User: The target is ribosomal protein L7Ae from Bacillaceae: MGKYLNLIGLAYRARKVSLGEDSILQDIRSRKATLVLIANDASGNTRKRLTDKCNSYDIPYRIVGSRQELSHALGKEDRVAVSVKDEGFAKKLMQLIND

The starting nanobody, numbered sequentially along its chain: DVQLVESGGGLVQAGGSLRLSCAASGFTFSTKDMYWGRQAPGKGREWVSGITGRLGVTAYASSVKGRFTISRDNAKNTLYLQMNNLKPEDTALYYCVKMNTHEVNLGGPDLDSGYWGQGTQVTVSS

Predicted complex (target, then binder):
Amino acid sequence: MGKYLNLIGLAYRARKVSLGEDSILQDIRSRKATLVLIANDASGNTRKRLTDKCNSYDIPYRIVGSRQELSHALGKEDRVAVSVKDEGFAKKLMQLIND
Amino acid sequence: DVQLVESGGGLVQAGGSLRLSCAASGFTFSTKDMYWGRQAPGKGREWVSGITGRLGVTAYASSVKGRFTISRDNAKNTLYLQMNNLKPEDTALYYCVKMNTHEVNLGGPDLDSGYWGQGTQVTVSS
């Protein structure tokens, strides 16, 4: 289990993330998203919608992990993506994923 | 139109220092992850360093870590590379690179799909 997954769980408990595609898209459009994480095994349609929107609104994103790993870290089911709404968490996540 | 103009290269003795600059225009610089790449004679293009746009998270190729420092000044739309303790192996044409997506991939991105400037020559003599 990557250390970044533990940090996602912490960010969720701190109420600094959004889950669900509609909420994530809203975070992107409003530029509240500071980083969007997308599972490697998200469907092609979901990946395209999220990445196209991130690129249009200048929101950084990373394709990393799996839906099972993300769901487990969040204590949820069927989660393929997460919007991080806090710059501190986003910065640390970027560092951990690259290491 | 995207424009990346590198400067600050030159001839330097081993152990010396140089500071490269890249003036950027034609896009929103402050939100873009930016990279330095290089190409030595007879070799392919090599990723050197990257820095994220919003939060300034940096990464380096293992061959330059501890010697090179990437930085940016978003108010001046300028990317920098401070190169210390230069070695003959660092001799290369150095390029500023902009990617076309906001995918954060600091650990060795495939820069071939990015937009490359004209480059600035760094030559390190022994």

Model: All structures and binding effects here come from computation, not measurement.

User: Is mutating the binder's histidine 102 to asparagine expected to weaken binding?

Model: No, it is predicted to bind better. In CDR3, His102 hydrogen-bonds to target Asn55 and Asp58 and pairs backbones with Tyr61. Asparagine gives up the Asp58 bond but keeps the pairing, and its amide reaches the backbone of target Cys54 and Asn55, which may explain the gain. Binder Lys32 also gains a salt bridge to Asp58. This becomes the current lead.

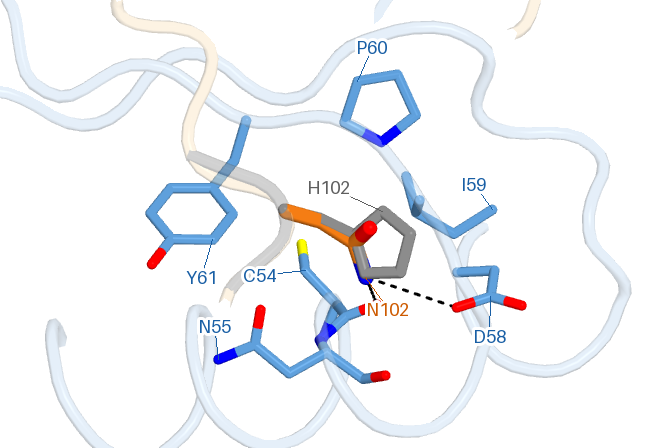
Histidine 102 to asparagine near target Cys54, Asn55, Asp58 and Tyr61, with the old side chain gray, the new orange and the target blue. These views use one predicted model apiece and draw its polar contacts as dashes; some don't hold up in repeat predictions, and the text doesn't count them.

User: What happens when the binder carries glycine 107 to asparagine?

Model: Predicted binding stays level. This CDR3 glycine only grazes target Asn98, while asparagine rests against it and hydrogen-bonds to its backbone. The bond may merely replace one with water, and the mutation is not kept.

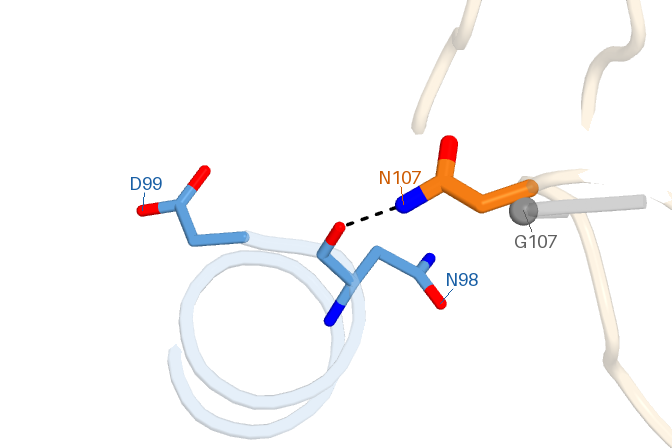
Glycine 107 to asparagine beside target Asn98 and Asp99.

User: What do threonine 31 to asparagine, valine 57 to isoleucine and leucine 106 to isoleucine do together?

Model: They lower predicted affinity. Binder position 31 loses its hydrogen bond to target Asp58, Ile106 draws back from target Asn98, and Ile57 keeps valine's partners. Binder Leu55 also leaves target Glu87 and Lys91. No single mutation can be blamed, and the set is dropped.

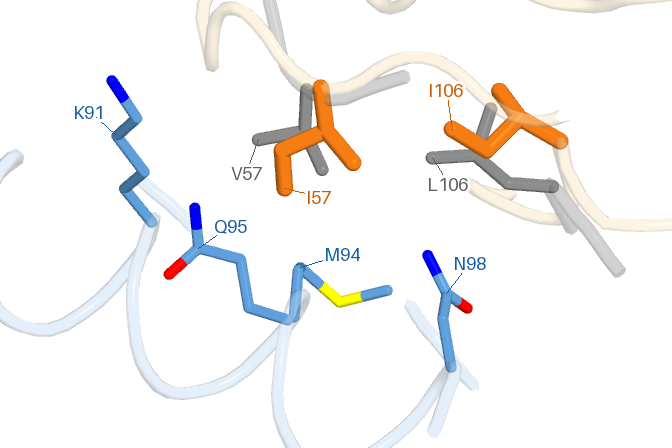
Valine 57 to isoleucine and leucine 106 to isoleucine, with target Lys91, Met94, Gln95 and Asn98.

User: How does the threonine 101 to aspartate variant compare with the current lead?

Model: It is predicted to bind far more weakly. Binder Thr101 just brushes target Asn55 and Tyr61, yet with aspartate no reliable complex emerges. A negative charge may be unwelcome near target Asp58, or threonine may help shape CDR3.

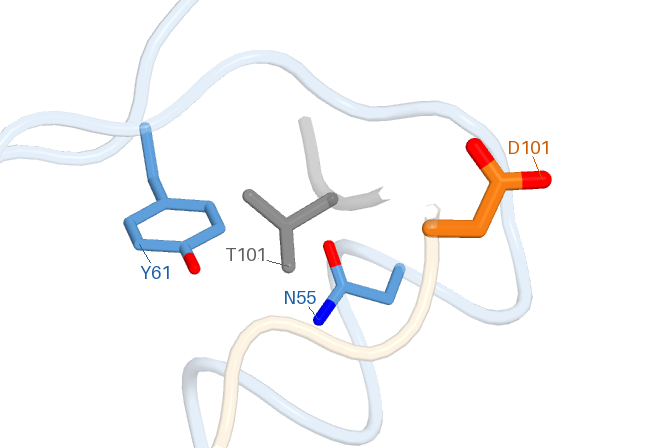
Threonine 101 to aspartate, laid onto the earlier pose beside target Asn55 and Tyr61.

User: Does asparagine 102 to glutamate count as a gain in binding?

Model: No, it is a large predicted loss, with no dependable pose. The binder's asparagine donates hydrogen bonds to the backbone of target Cys54 and Asn55. Glutamate's carboxylate cannot, and it would probably repel target Asp58.

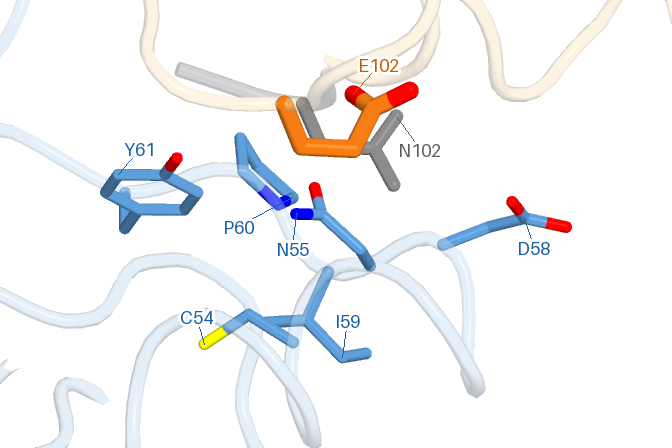
Asparagine 102 to glutamate among target Cys54, Asn55, Asp58 and Tyr61.

User: Is the glutamate 103 to phenylalanine variant expected to bind less well than the current lead?

Model: Yes, weaker binding is predicted. Binder Glu103 lies against target Tyr61, and phenylalanine extends the contact to Arg62 and Ile63. Touching more surface does not help, perhaps because glutamate's charge suits a target rich in lysine and arginine.

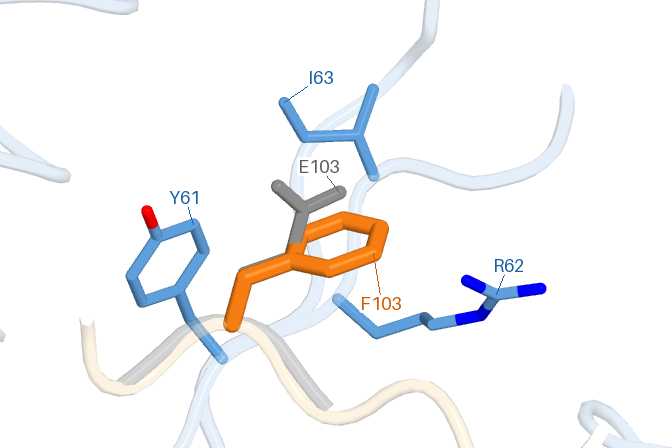
Glutamate 103 to phenylalanine with target Tyr61, Arg62 and Ile63.

User: Is threonine 101 to tryptophan predicted to bind worse than the current lead?

Model: Yes, it is expected to bind far worse. Like threonine, the binder's tryptophan hardly reaches target Asn55 and Tyr61, so contacts do not explain the loss. Since aspartate also fares badly, a role for Thr101 in shaping the loop is plausible.

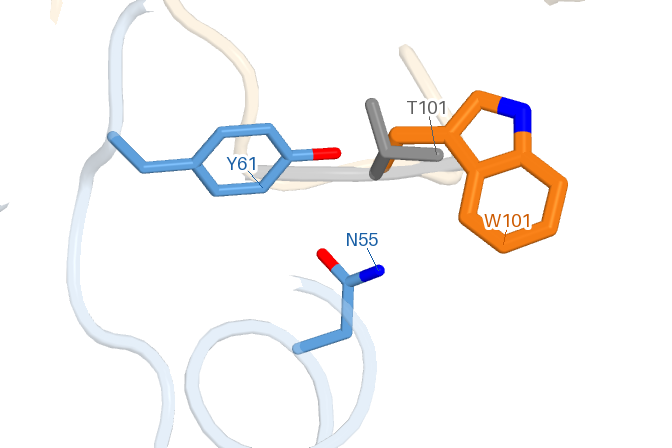
Threonine 101 to tryptophan near target Asn55 and Tyr61.

User: What happens with glutamate 103 to aspartate, valine 104 to isoleucine and glycine 107 to arginine?

Model: Computed binding deteriorates sharply. The binder's Asp103 still meets target Tyr61, and Arg107 leans on Asn98. Ile104 keeps valine's packing with target Pro60 and Met94 and its backbone bonds to Tyr61 and Arg62. However, binder Thr31 leaves target Asp58, and binder Asn102 loses its bond to Asn55's backbone. The loop may sit less well, but the responsible mutation is unclear.

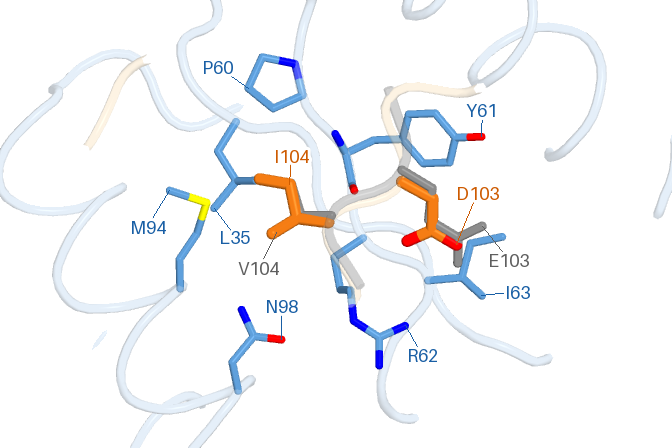
Valine 104 to isoleucine and glutamate 103 to aspartate, with target Pro60, Tyr61, Arg62 and Met94.

User: What does leucine 106 to asparagine do to affinity?

Model: It lowers predicted affinity greatly, leaving no credible pose. Binder Leu106 sits against target Asn98. A shorter, polar side chain may give up nonpolar packing that steadies this end of CDR3.

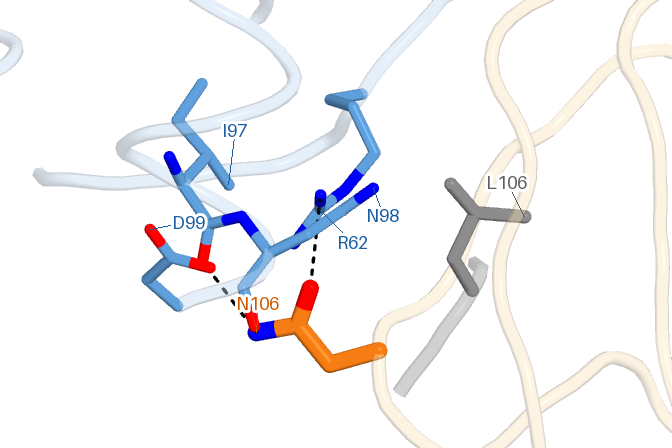
Leucine 106 to asparagine near target Arg62, Ile97 and Asn98.

User: How does the glutamate 103 to valine variant bind?

Model: Much more weakly than the current lead, by prediction. Both binder side chains touch target Tyr61, so the contacts offer no explanation. Like phenylalanine, valine removes a negative charge, and it is also shorter than glutamate. Glu103 stays.

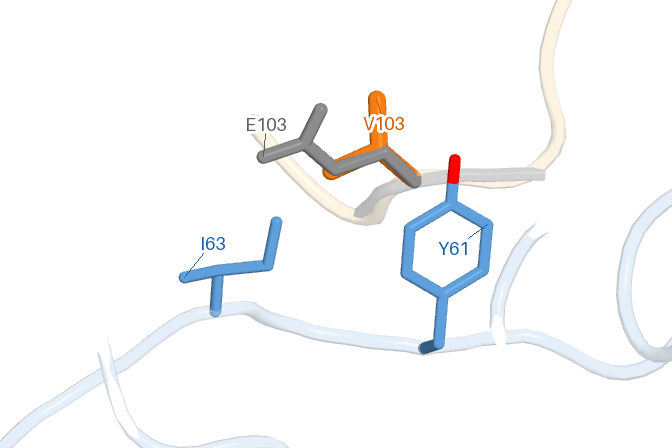
Glutamate 103 to valine beside target Tyr61 and Ile63.

User: Is valine 57 to leucine a gain-of-binding mutation?

Model: Yes, it is predicted to gain binding. Both CDR2 side chains meet Lys91, Met94 and Gln95 on a target helix, but the longer leucine may fit their nonpolar parts more snugly. Binder Arg54 gains contact with target Pro60, while binder Leu55 leaves Glu87 and Lys91. The current lead now carries Asn102 and Leu57.

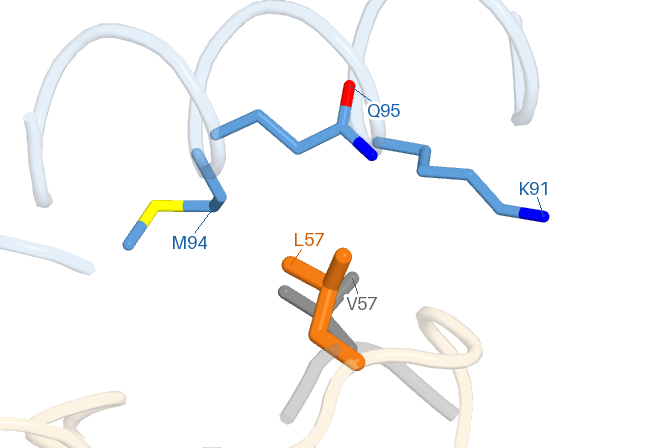
Valine 57 to leucine against target Lys91, Met94 and Gln95.

User: Would one expect leucine 55 to phenylalanine to bind less well?

Model: No, comparable binding is expected. Binder Leu55 touches target Ala90 and Met94. The ring adds Leu35, Pro60 and Lys91, and binder Arg54 forms a salt bridge with target Glu87. There seems to be room for a larger hydrophobic residue but no reward, so leucine stays.

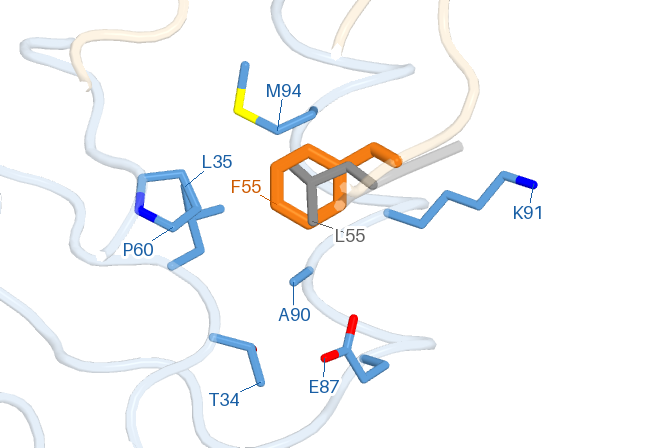
Leucine 55 to phenylalanine among target Leu35, Pro60, Ala90, Lys91 and Met94.

User: Should changing asparagine 102 back to histidine weaken the current lead's predicted binding?

Model: Yes, it is expected to bind worse. Histidine bonds to target Asp58 and touches Ile59, but loses the amide's bonds to the backbone of Cys54 and Asn55. Binder Arg54 gains bonds to the backbone of target Arg31 and Ala33, apparently without compensating. This agrees with the first step, and Asn102 stays.

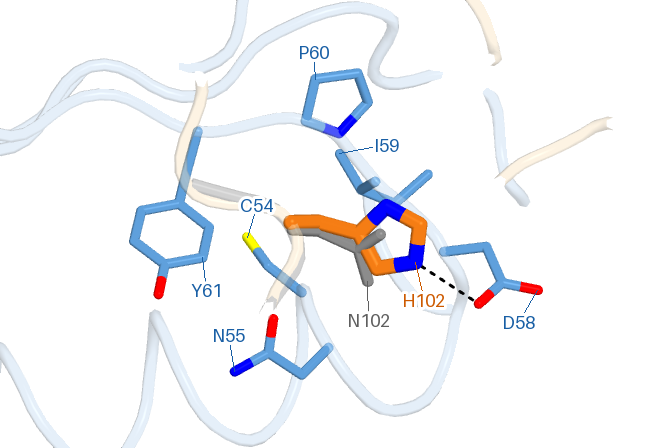
Asparagine 102 to histidine with target Cys54, Asn55, Asp58, Ile59 and Tyr61.

User: What happens with lysine 32 to valine, leucine 55 to isoleucine and glutamate 103 to tyrosine?

Model: Modelled binding deteriorates, and the binder shifts on the target. Val32 cannot form lysine's salt bridge to target Asp58, Ile55 trades target Ala90 and Met94 for Glu87, and Tyr103 leaves target Tyr61 to skim Pro60. Any of these could contribute, and none is kept.

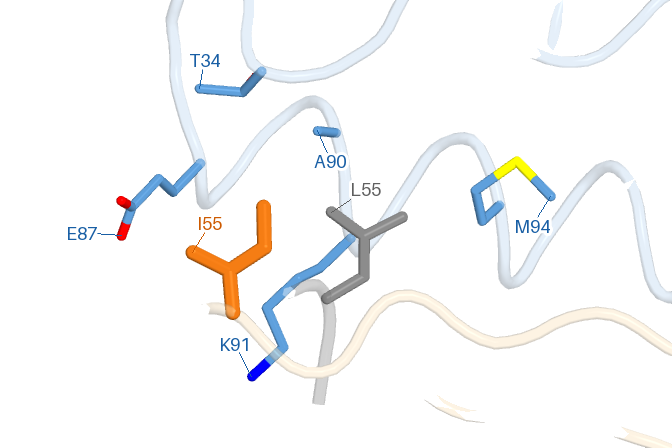
Leucine 55 to isoleucine near target Glu87, Ala90 and Met94.

User: What do threonine 31 to leucine, arginine 54 to glutamine and glycine 107 to asparagine do to affinity?

Model: They raise it, in the prediction. In CDR1, Leu31 settles against target Asp58, which threonine by now only grazes. Binder Gln54 keeps arginine's bond to the Asp58 backbone and its contact with target Pro60, without the charge. Binder Asn107 adds a bond to the backbone of target Asn98, though alone it was neutral earlier. The credit cannot be divided, and all three join the current lead.

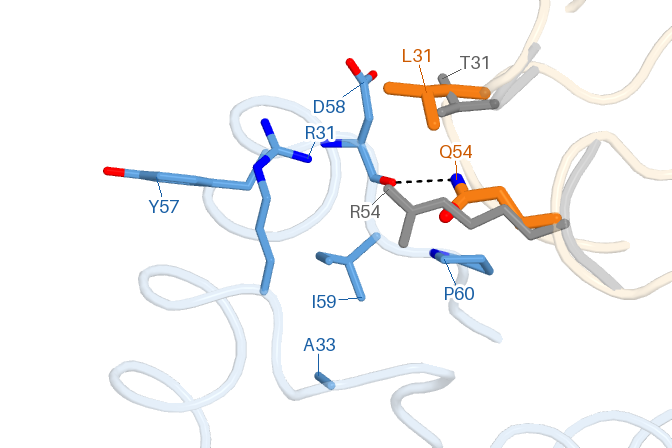
Arginine 54 to glutamine and threonine 31 to leucine, with target Asp58 and Pro60.

User: How does asparagine 102 to tyrosine compare?

Model: It is predicted to bind about as well as the current lead. Tyrosine loses the side-chain bond to target Asn55's backbone but packs against Asn55 and Ile59, keeping the Tyr61 pairing and the Asp58 hydrogen bond that asparagine now makes. Binder Lys32 loses its salt bridge. Added packing may offset these losses, so bulk itself seems tolerable. Asparagine is retained.

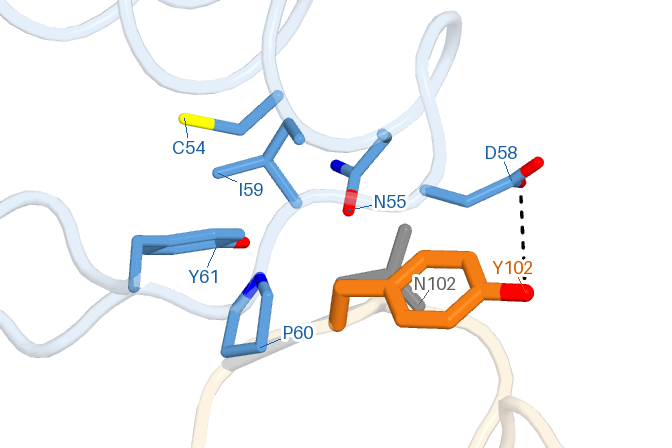
Asparagine 102 to tyrosine among target Asn55, Asp58, Ile59 and Tyr61.

User: Does glutamine 54 to phenylalanine gain binding?

Model: No, the predicted loss is large. Binder Gln54 bonds to the backbone of target Asp58 and rests on Pro60, whereas phenylalanine makes no lasting contact. The position appears to need a hydrogen-bond donor, which both glutamine and arginine supply.

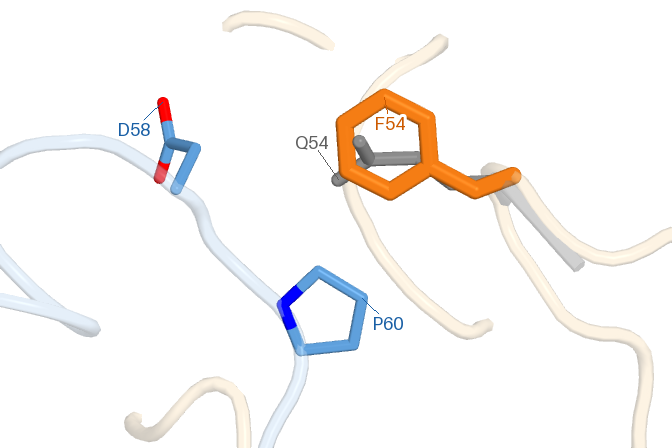
Glutamine 54 to phenylalanine near target Asp58 and Pro60.

User: Is the variant with glycine 56 to lysine, leucine 57 to serine and leucine 106 to isoleucine expected to bind less well?

Model: Yes, far weaker binding is predicted, and no trustworthy pose remains. Binder Gly56 lies near target Lys91, where another lysine could be repelled. Serine is probably too small to replace Leu57 against target Lys91, Met94 and Gln95, while binder Leu106 only brushes Asn98. Their effects cannot be separated, and the set is dropped.

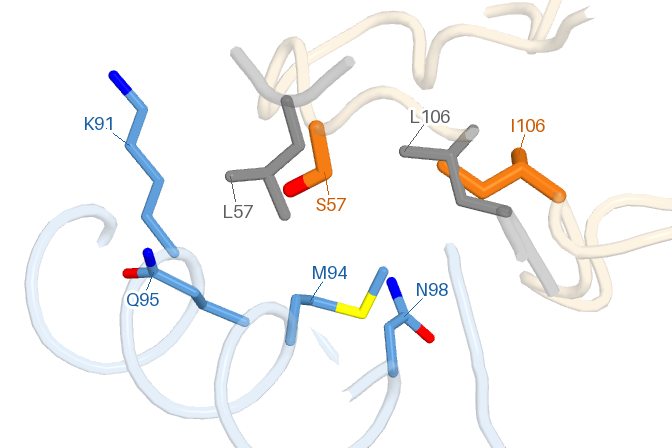
Leucine 57 to serine and leucine 106 to isoleucine, with target Lys91, Met94, Gln95 and Asn98.

User: Which design is best overall?

Model: The one carrying Leu31, Gln54, Leu57, Asn102 and Asn107. It has a confidently modelled interface and is predicted to bind far better than the start.

Its sequence: DVQLVESGGGLVQAGGSLRLSCAASGFTFSLKDMYWGRQAPGKGREWVSGITGQLGLTAYASSVKGRFTISRDNAKNTLYLQMNNLKPEDTALYYCVKMNTNEVNLNGPDLDSGYWGQGTQVTVSS

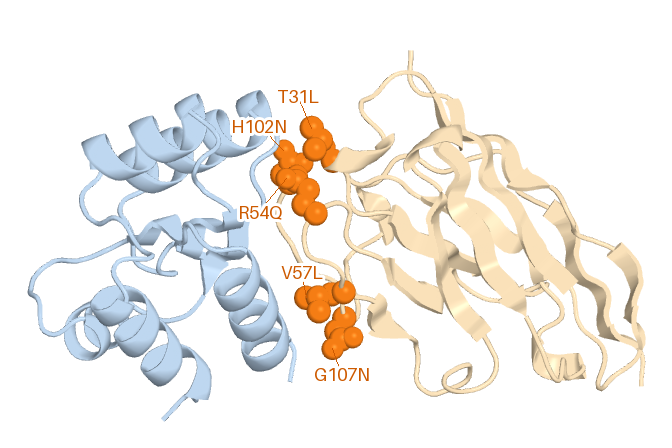
The final complex, with the target pale blue, the binder pale orange and side chains that differ from the start as orange spheres.

User: What does this target want from a binder?

Model: The predictions favor a CDR3 whose backbone pairs with the target's strand at Tyr61, through binder positions 102 and 104, with Val104 against target Pro60 and Met94. Position 102 suits an uncharged hydrogen-bonding residue: asparagine does better than histidine, and tyrosine about matches asparagine.

Around target Asp58, the best design uses Leu31 for packing, Lys32 for a salt bridge and Gln54 as a donor to the backbone. Against the target helix bearing Met94, the predictions favor hydrophobic side chains, with leucine at binder position 57 and leucine or phenylalanine at 55.

They also favor keeping the binder's Thr101, Glu103 and Leu106, despite their modest contacts. They disfavor acidic residues at 101 or 102, tryptophan at 101, phenylalanine at 54, hydrophobic replacements at 103 and asparagine at 106. Extra contacts alone do not reliably improve predicted binding.